# Mutating a minibinder against a PTS EIIB domain

The starting design is a 94-residue minibinder that rests its β-sheet against the target, a PTS EIIB type-3 domain-containing protein from Bacillota.

Target sequence: MNVLLVCQAGMSTAILCKKISEVAEKAGQSLHIEAVGLEKVGPKSQAKQLVMLAPQVRYAVPNVRKEVPAKIPIMVINSTDFGLMNAEGVYQNMMTVVESRK

Starting binder: RSLEERVKKHLEVILKFAKENGIEIEEYRLEAHPFKDKEGNKKLAIILTFRKKGEKSMDATNEFHLTIDENDNIKSLALYEFDKNGVAKFIKEQ

A model of the two together, with the target as the first chain:
């Protein structure tokens, strides 16, 4: 499963992404997360199954929706989960969103 | 034209839109986020997060999103509801 994470320029999401990938590995789910800034979201979303926004960029949801193919779901990561590095919570929400799209 | 003055002017736009759509706001908070779109155009996102009459708390599930350009032209104004998984459900648009 290929996922795009949209964050602010210069924001480090490496620890959260690593933790989410570890949760996915334990669950037997193939997962690849690519992190980008707002300016690259359109071109980078084309082959993704999910676009996630860091809570700090949720103001850009209308712009991101316009640039991302309509078939691809968009979610905003819960701010508490993001701040606490709750990768299990983020992973569960990701899977719910991807599966509900069916 | 300060950020505060732009936000204050456009709060009235959001509240008018809410009234026109029968949305009764009990309490709210505002955020303002300058950003650039993919073409480099400067934009300002103004978010009004609110609690409806009858709701017990300001859960971050109800948001008006207003986007204006550097000349204060409205580019979008919409009401979103976010579900527990973070998916924005589009409710109304001007």
């Amino acid at each position: 499963m290929n996922v795009l994470l949209v964050c602010q320029a210069g924001m480090s999401t490496a620890i959260l992404c690593k933790k989410i990938s570890e949760v996915a590995e334990k669950a037997g789910q193939s997962l690849h997360i690519e992190a980008v800034g707002l300016e690259k979201v359109g071109p980078k979303s084309q082959a993704k199954q999910l676009v996630m926004l860091a809570p700090q960029v949720r103001y850009a949801v209308p712009n991101v929706r316009k640039e991302v193919p309509a078939k691809i779901p968009i979610m905003v990561i819960n701010s508490t989960d993001f701040g606490l590095m709750n990768a299990e919570g983020v992973y569960q929400n990701m899977m719910t969103v991807v599966e509900s799209r069916k | 034209r300060s950020l505060e003055e732009r936000v204050k002017k456009h709060l009235e736009v959001i509240l008018k839109f809410a009234k026109e759509n029968g949305i009764e706001i009990e309490e709210y908070r505002l955020e303002a986020h300058p950003f650039k779109d993919k073409e480099g155009n400067k934009k300002l996102a103004i978010i009004l997060t609110f609690r409806k009459k009858g709701e017990k708390s300001m859960d971050a599930t109800n948001e008006f999103h207003l986007t204006i350009d550097e000349n204060d032209n409205i580019k979008s104004l919409a009401l979103y509801e976010f579900d527990k998984n973070g998916v924005a459900k589009f409710i109304k648009e001007q």

Binder residues H33, F35, A45 and I47 gather around target Y59, while binder E31 and E63 form salt bridges with target R58. Further across the sheet, binder Y80 lies against target P62, and binder F82 against target V61 and V76. The binder's fifth strand meets a target strand through a backbone hydrogen bond from G86 to target V76.

All structures and changes in binding described here are predictions, and none has been measured. Each trial is compared with its parent, the best design up to that point.

## 1. H33W

H33W, on the binder's first strand, scores level with the parent and is not kept. Tryptophan leans on target Y59 just as histidine does, so the larger ring seems to add nothing useful.

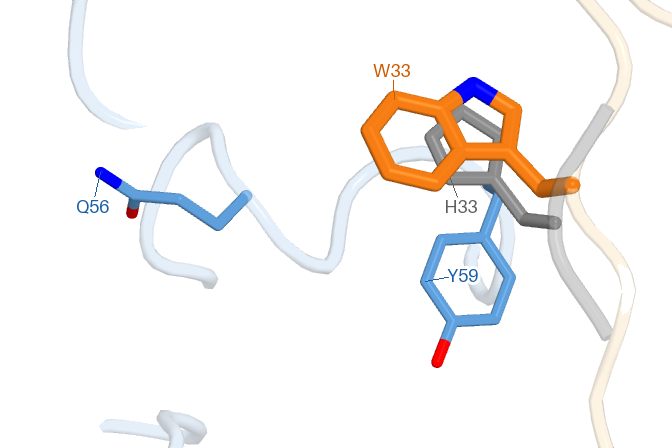
H33W beside target Q56 and Y59, with the old side chain in gray, the new one in orange and target residues in blue. Here and below, any dashes link polar atoms that lie close in one sampled model; the text follows the consensus of the predictions, so the two can differ.

## 2. H33Q

With H33Q, predicted affinity falls. The model cannot place this variant reliably, so its contacts are unknown. Since histidine and tryptophan perform alike, target Y59 probably prefers a flat ring here to a flexible amide.

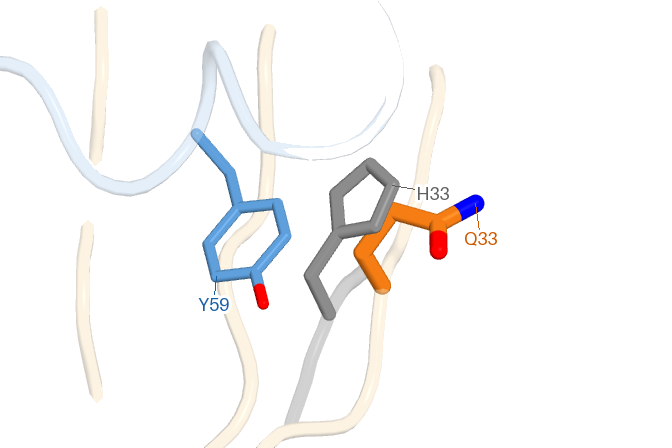
H33Q shown with target Y59.

## 3. A88I

The predicted effect of A88I, on the fifth strand, is neutral. Alanine only grazes target V61 and I74, whereas isoleucine settles against both and reaches target V76. Binder I47 also picks up target R58. The added contact brings no evident benefit, and alanine stays.

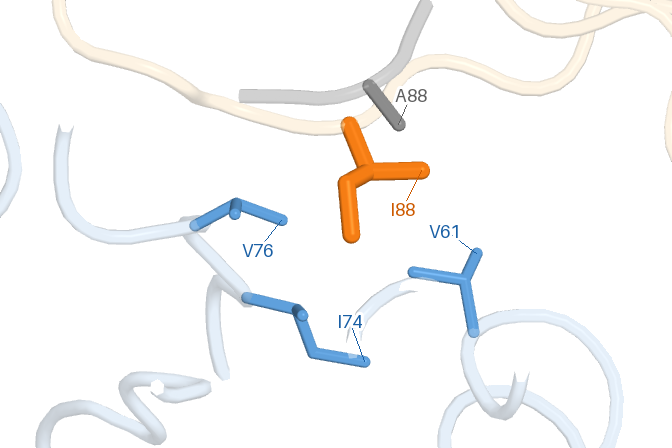
A88I among target V61, I74 and V76.

## 4. F82V

The F82V variant is less likely to bind, by the model. In the parent, this fourth-strand phenylalanine covers target V61 and V76; with valine, no dependable binding arrangement emerges. Valine is hydrophobic too, but is presumably too short to cover that patch.

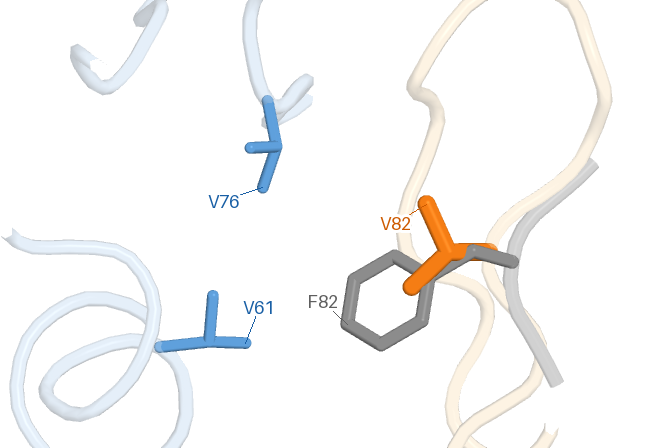
F82V opposite target V61 and V76.

## 5. N85Q

Predicted affinity rises sharply with N85Q, and this design becomes the parent. Asparagine, in the loop before the fifth strand, touches N93 and T96 on a target helix. Glutamine keeps those partners and extends to target V97.

Elsewhere, binder K38 gains a salt bridge with target E67, and binder A88 gains a backbone hydrogen bond with target I74. A better fit against the helix may help the neighboring strand pair more fully with the target.

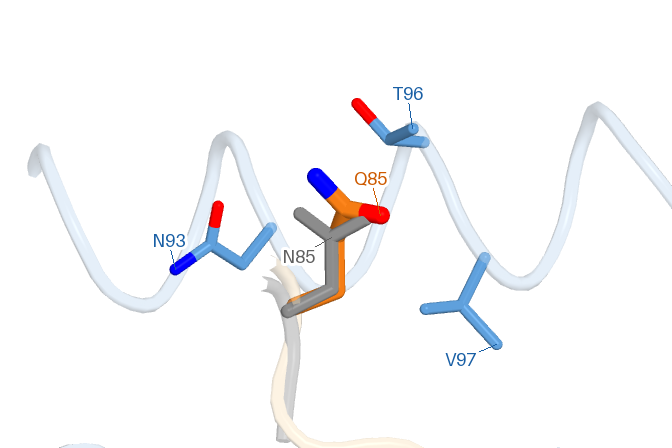
N85Q alongside target N93, T96 and V97.

## 6. Y80Q

Y80Q, on the fourth strand, scores below the new parent. Both side chains contact target V61 and P62, but an aromatic ring likely suits those nonpolar surfaces better than an amide. Binder K38 also loses its salt bridge, and binder R29 approaches the similarly charged target R58. A new contact between binder F90 and target R65 apparently fails to compensate.

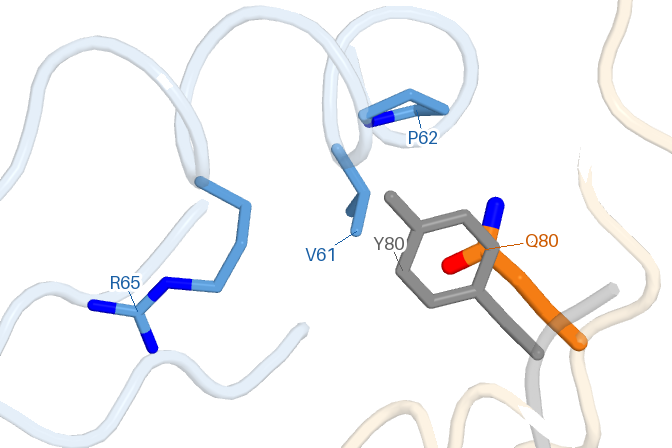
Y80Q with target V61, P62 and R65.

## 7. I47R

I47R, on the second strand, has a strongly negative predicted effect. Isoleucine offers target Y59 a nonpolar surface. Arginine still touches that ring, but it also presses against target R58, bringing positive charges together.

The salt bridges from binder E31 and K38 disappear, as does the backbone bond from binder A88. Binder H65 gains a hydrogen bond to the backbone of target Y59, and binder F82 reaches target R58, but repulsion plausibly outweighs these additions.

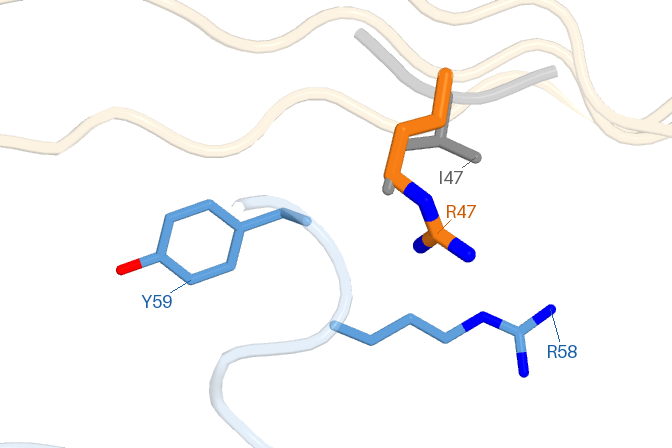
I47R next to target R58 and Y59.

## 8. E63R

With E63R, on the third strand, predicted affinity falls steeply. A salt bridge to target R58 gives way to a meeting of like charges. Binder E31 and K38 lose their salt bridges too, binder F35 shifts from target Y59 to target N63, and binder F90 meets target P62. Together with I47R, this suggests that adding positive charge beside target R58 is costly.

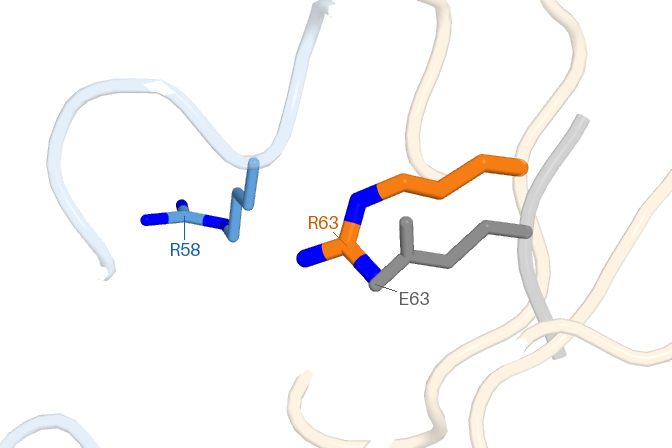
E63R facing target R58.

## 9. E63I/H65Y

The third-strand pair E63I/H65Y scores far above the parent, and both mutations are carried forward. Binder I63 gives up the salt bridge but still lies against target R58, whose side chain has a nonpolar stem. At binder position 65, tyrosine retains histidine's contacts with target Y59 and P62, adds target V61, and hydrogen bonds to the backbone of target R58.

Broader hydrophobic coverage is a reasonable explanation, though the gain cannot be assigned to either mutation alone. It comes even with binder R29 now close to the positive charge of target R58.

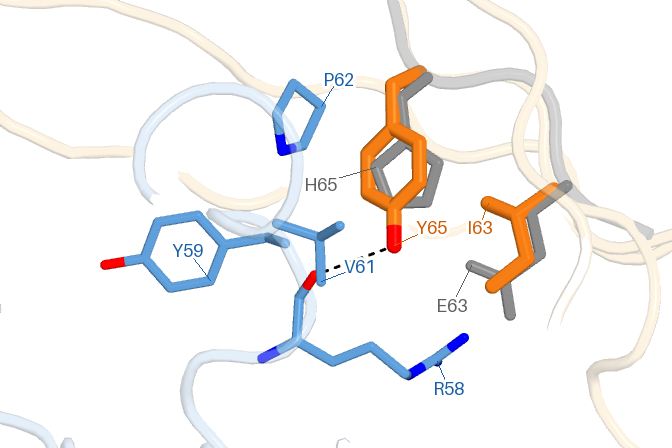
E63I/H65Y with target R58, Y59, V61 and P62.

## 10. A88I

Repeated on the current parent, A88I has a negative predicted effect. The backbone bond to target I74 survives, and isoleucine adds contacts with target V61, R65 and I74. These contacts do not explain the drop, but extra bulk here has helped in neither background.

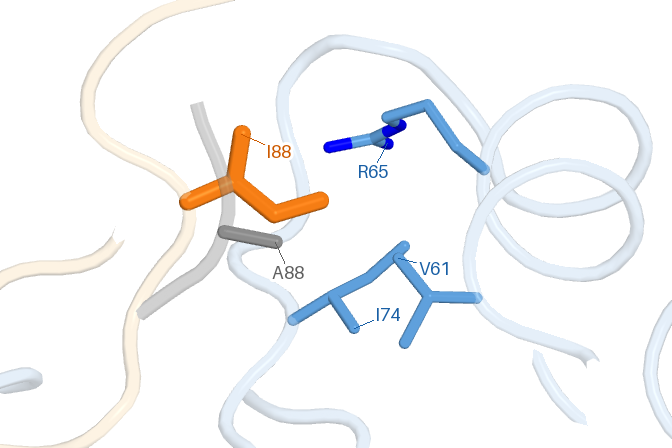
A88I near target V61, R65 and I74.

## 11. F82D

F82D makes the design much less likely to bind, by the model, and leaves its placement uncertain. Aspartate removes the ring that covers target V61 and V76 and would put a charge against them. As with valine, lost nonpolar coverage is the likely problem, perhaps compounded by the cost of burying a carboxylate.

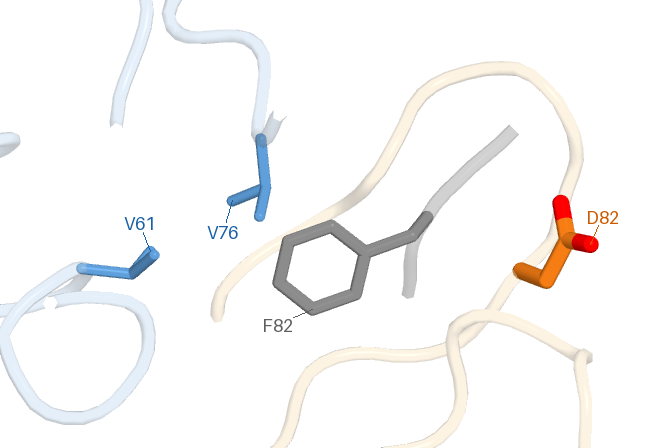
F82D laid onto the parent's pose, with target V61 and V76.

## 12. Q85F

Predicted affinity holds about steady with Q85F, so glutamine remains. Phenylalanine meets the same target residues, N93, T96 and V97, which suggests that glutamine's amide is not essential.

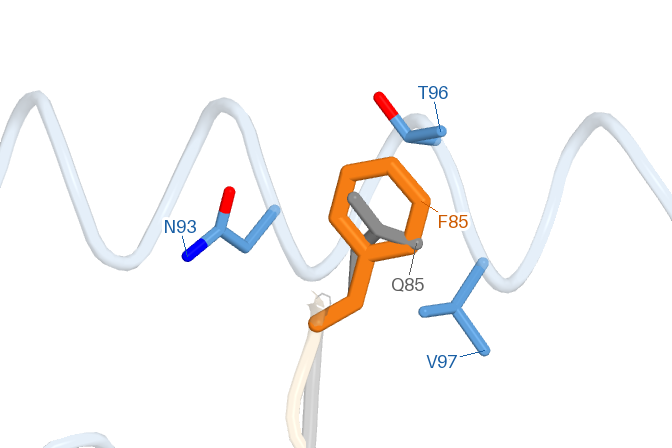
Q85F beside target N93, T96 and V97.

## 13. G86E

G86E scores far below the parent. Glycine bonds to target V76 backbone to backbone, and with glutamate the model finds no convincing complex. There may be no room for a side chain where the strands meet, although this trial alone cannot separate size from charge.

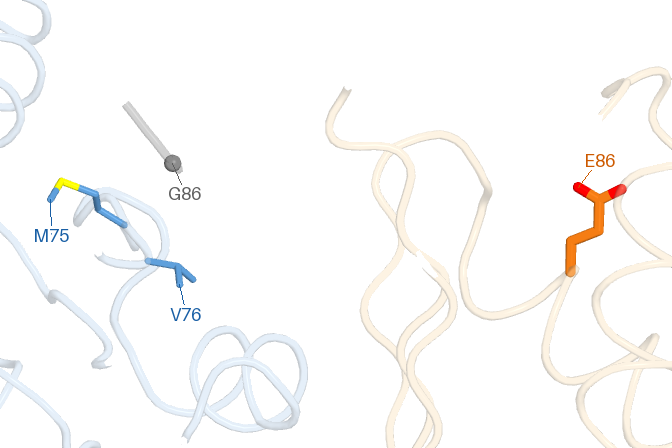
G86E overlaid on the parent's pose, near target M75 and V76.

## 14. G86S

The predicted effect of G86S is also strongly negative, again without a trustworthy structure. Serine is small and neutral, so charge alone cannot account for both results. The pairing with target V76 probably depends on glycine's lack of a side chain, or on backbone angles that other residues adopt poorly.

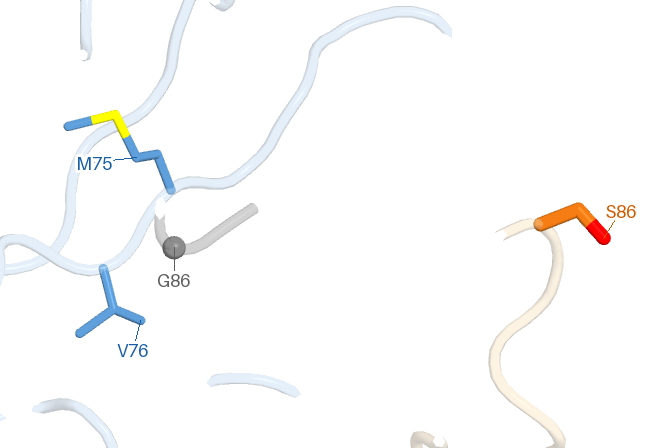
G86S placed on the parent's pose, with target M75 and V76.

## 15. Q85L

The Q85L variant is about as likely to bind as the parent, by the model, and is not adopted. Leucine preserves the contacts with target N93, T96 and V97, so an aliphatic side chain appears to serve as well as a polar one.

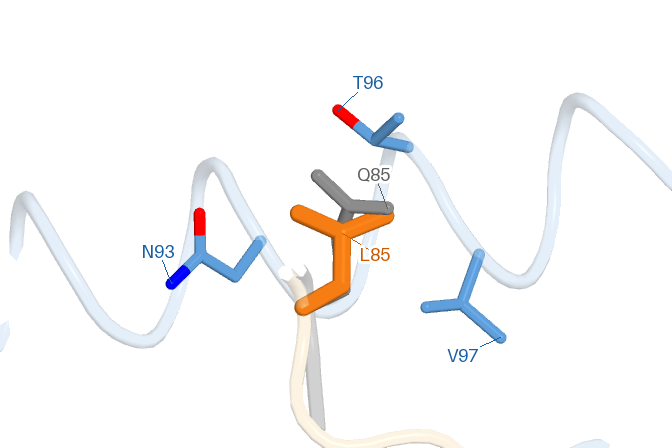
Q85L against target N93, T96 and V97.

## 16. Y65A

Predicted affinity falls a long way with Y65A. Tyrosine spans target Y59, V61 and P62 and bonds to the backbone of target R58, while alanine merely brushes P62. Binder I63 loses contact with target R58, which binder A60 now touches, and binder A88 loses its backbone bond. The large side chain seems to support the wider interface, but this mutation removes ring and hydroxyl together.

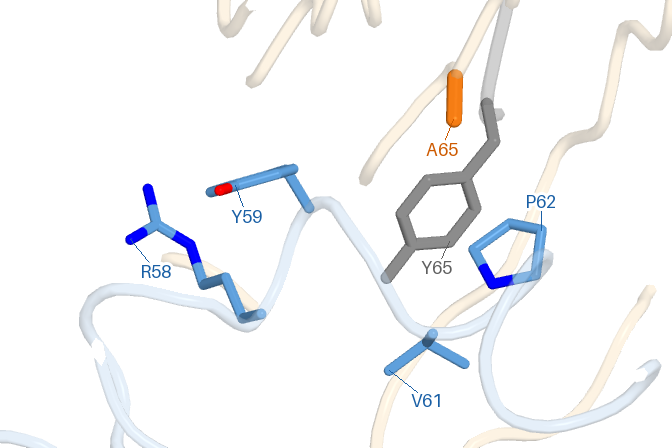
Y65A shown with target R58, Y59, V61 and P62.

## 17. Q85Y

Q85Y scores on a par with the parent, which stays in place. Tyrosine also contacts target N93, T96 and V97. Glutamine, phenylalanine, leucine and tyrosine all reach target V97 where asparagine does not, so that contact may matter more than side-chain chemistry.

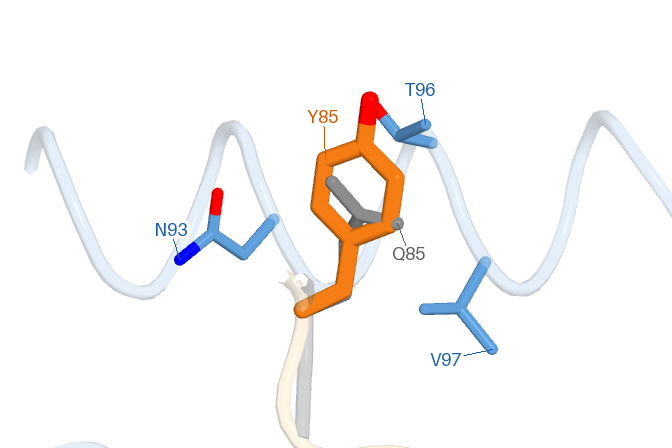
Q85Y alongside target N93, T96 and V97.

## 18. Y65F

The predicted effect of Y65F is positive, and the mutation is kept. Phenylalanine still covers target Y59, V61 and P62, although the hydrogen bond to target R58 is gone, as is binder I63's contact with that arginine. Read with Y65A, this points to the ring as the useful part. The hydroxyl's bond may not repay the cost of taking it out of water.

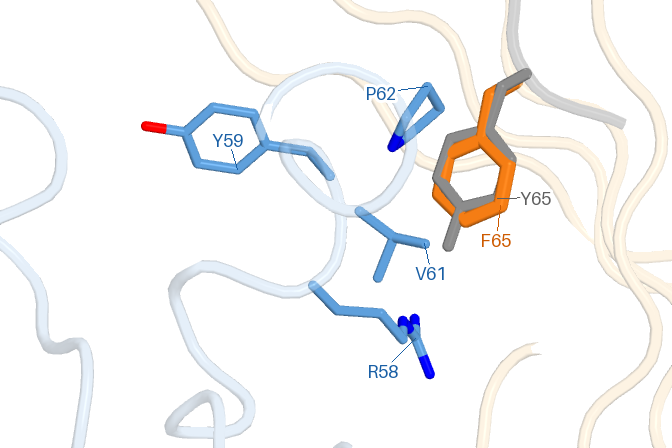
Y65F among target R58, Y59, V61 and P62.

## The final design and what the target wants

The best design is E63I/H65F/N85Q, which scores far above the start and has a confidently modelled interface.

Final binder: RSLEERVKKHLEVILKFAKENGIEIEEYRLEAHPFKDKEGNKKLAIILTFRKKGEKSMDATNIFFLTIDENDNIKSLALYEFDKQGVAKFIKEQ

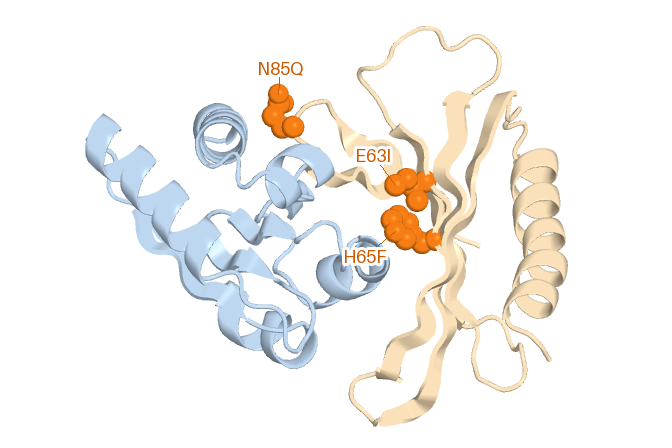
The whole final complex, with the target in pale blue, the binder in pale orange and side chains that differ from the start as orange spheres.

The predictions favor aromatic rings over the target surface formed by Y59, V61, P62 and V76. On the binder, that means phenylalanine at 65 and 82, tyrosine at 80, and histidine or tryptophan at 33, with F35, A45 and I47 completing the surroundings of target Y59. Every replacement of a ring with a non-aromatic residue lowers predicted affinity.

At the sheet's edge, they favor backbone pairing from binder G86 and A88 to target V76 and I74, with glycine retained at 86 and no benefit from isoleucine at 88. Binder position 85 accepts polar, aliphatic or aromatic side chains that reach target V97.

The favored design keeps salt bridges from binder E31 to target R58 and from binder K38 to target E67, but does without one at binder position 63. The changes the predictions most disfavor are arginine at binder 47 or 63, aspartate at 82, alanine at 65, and a side chain at 86.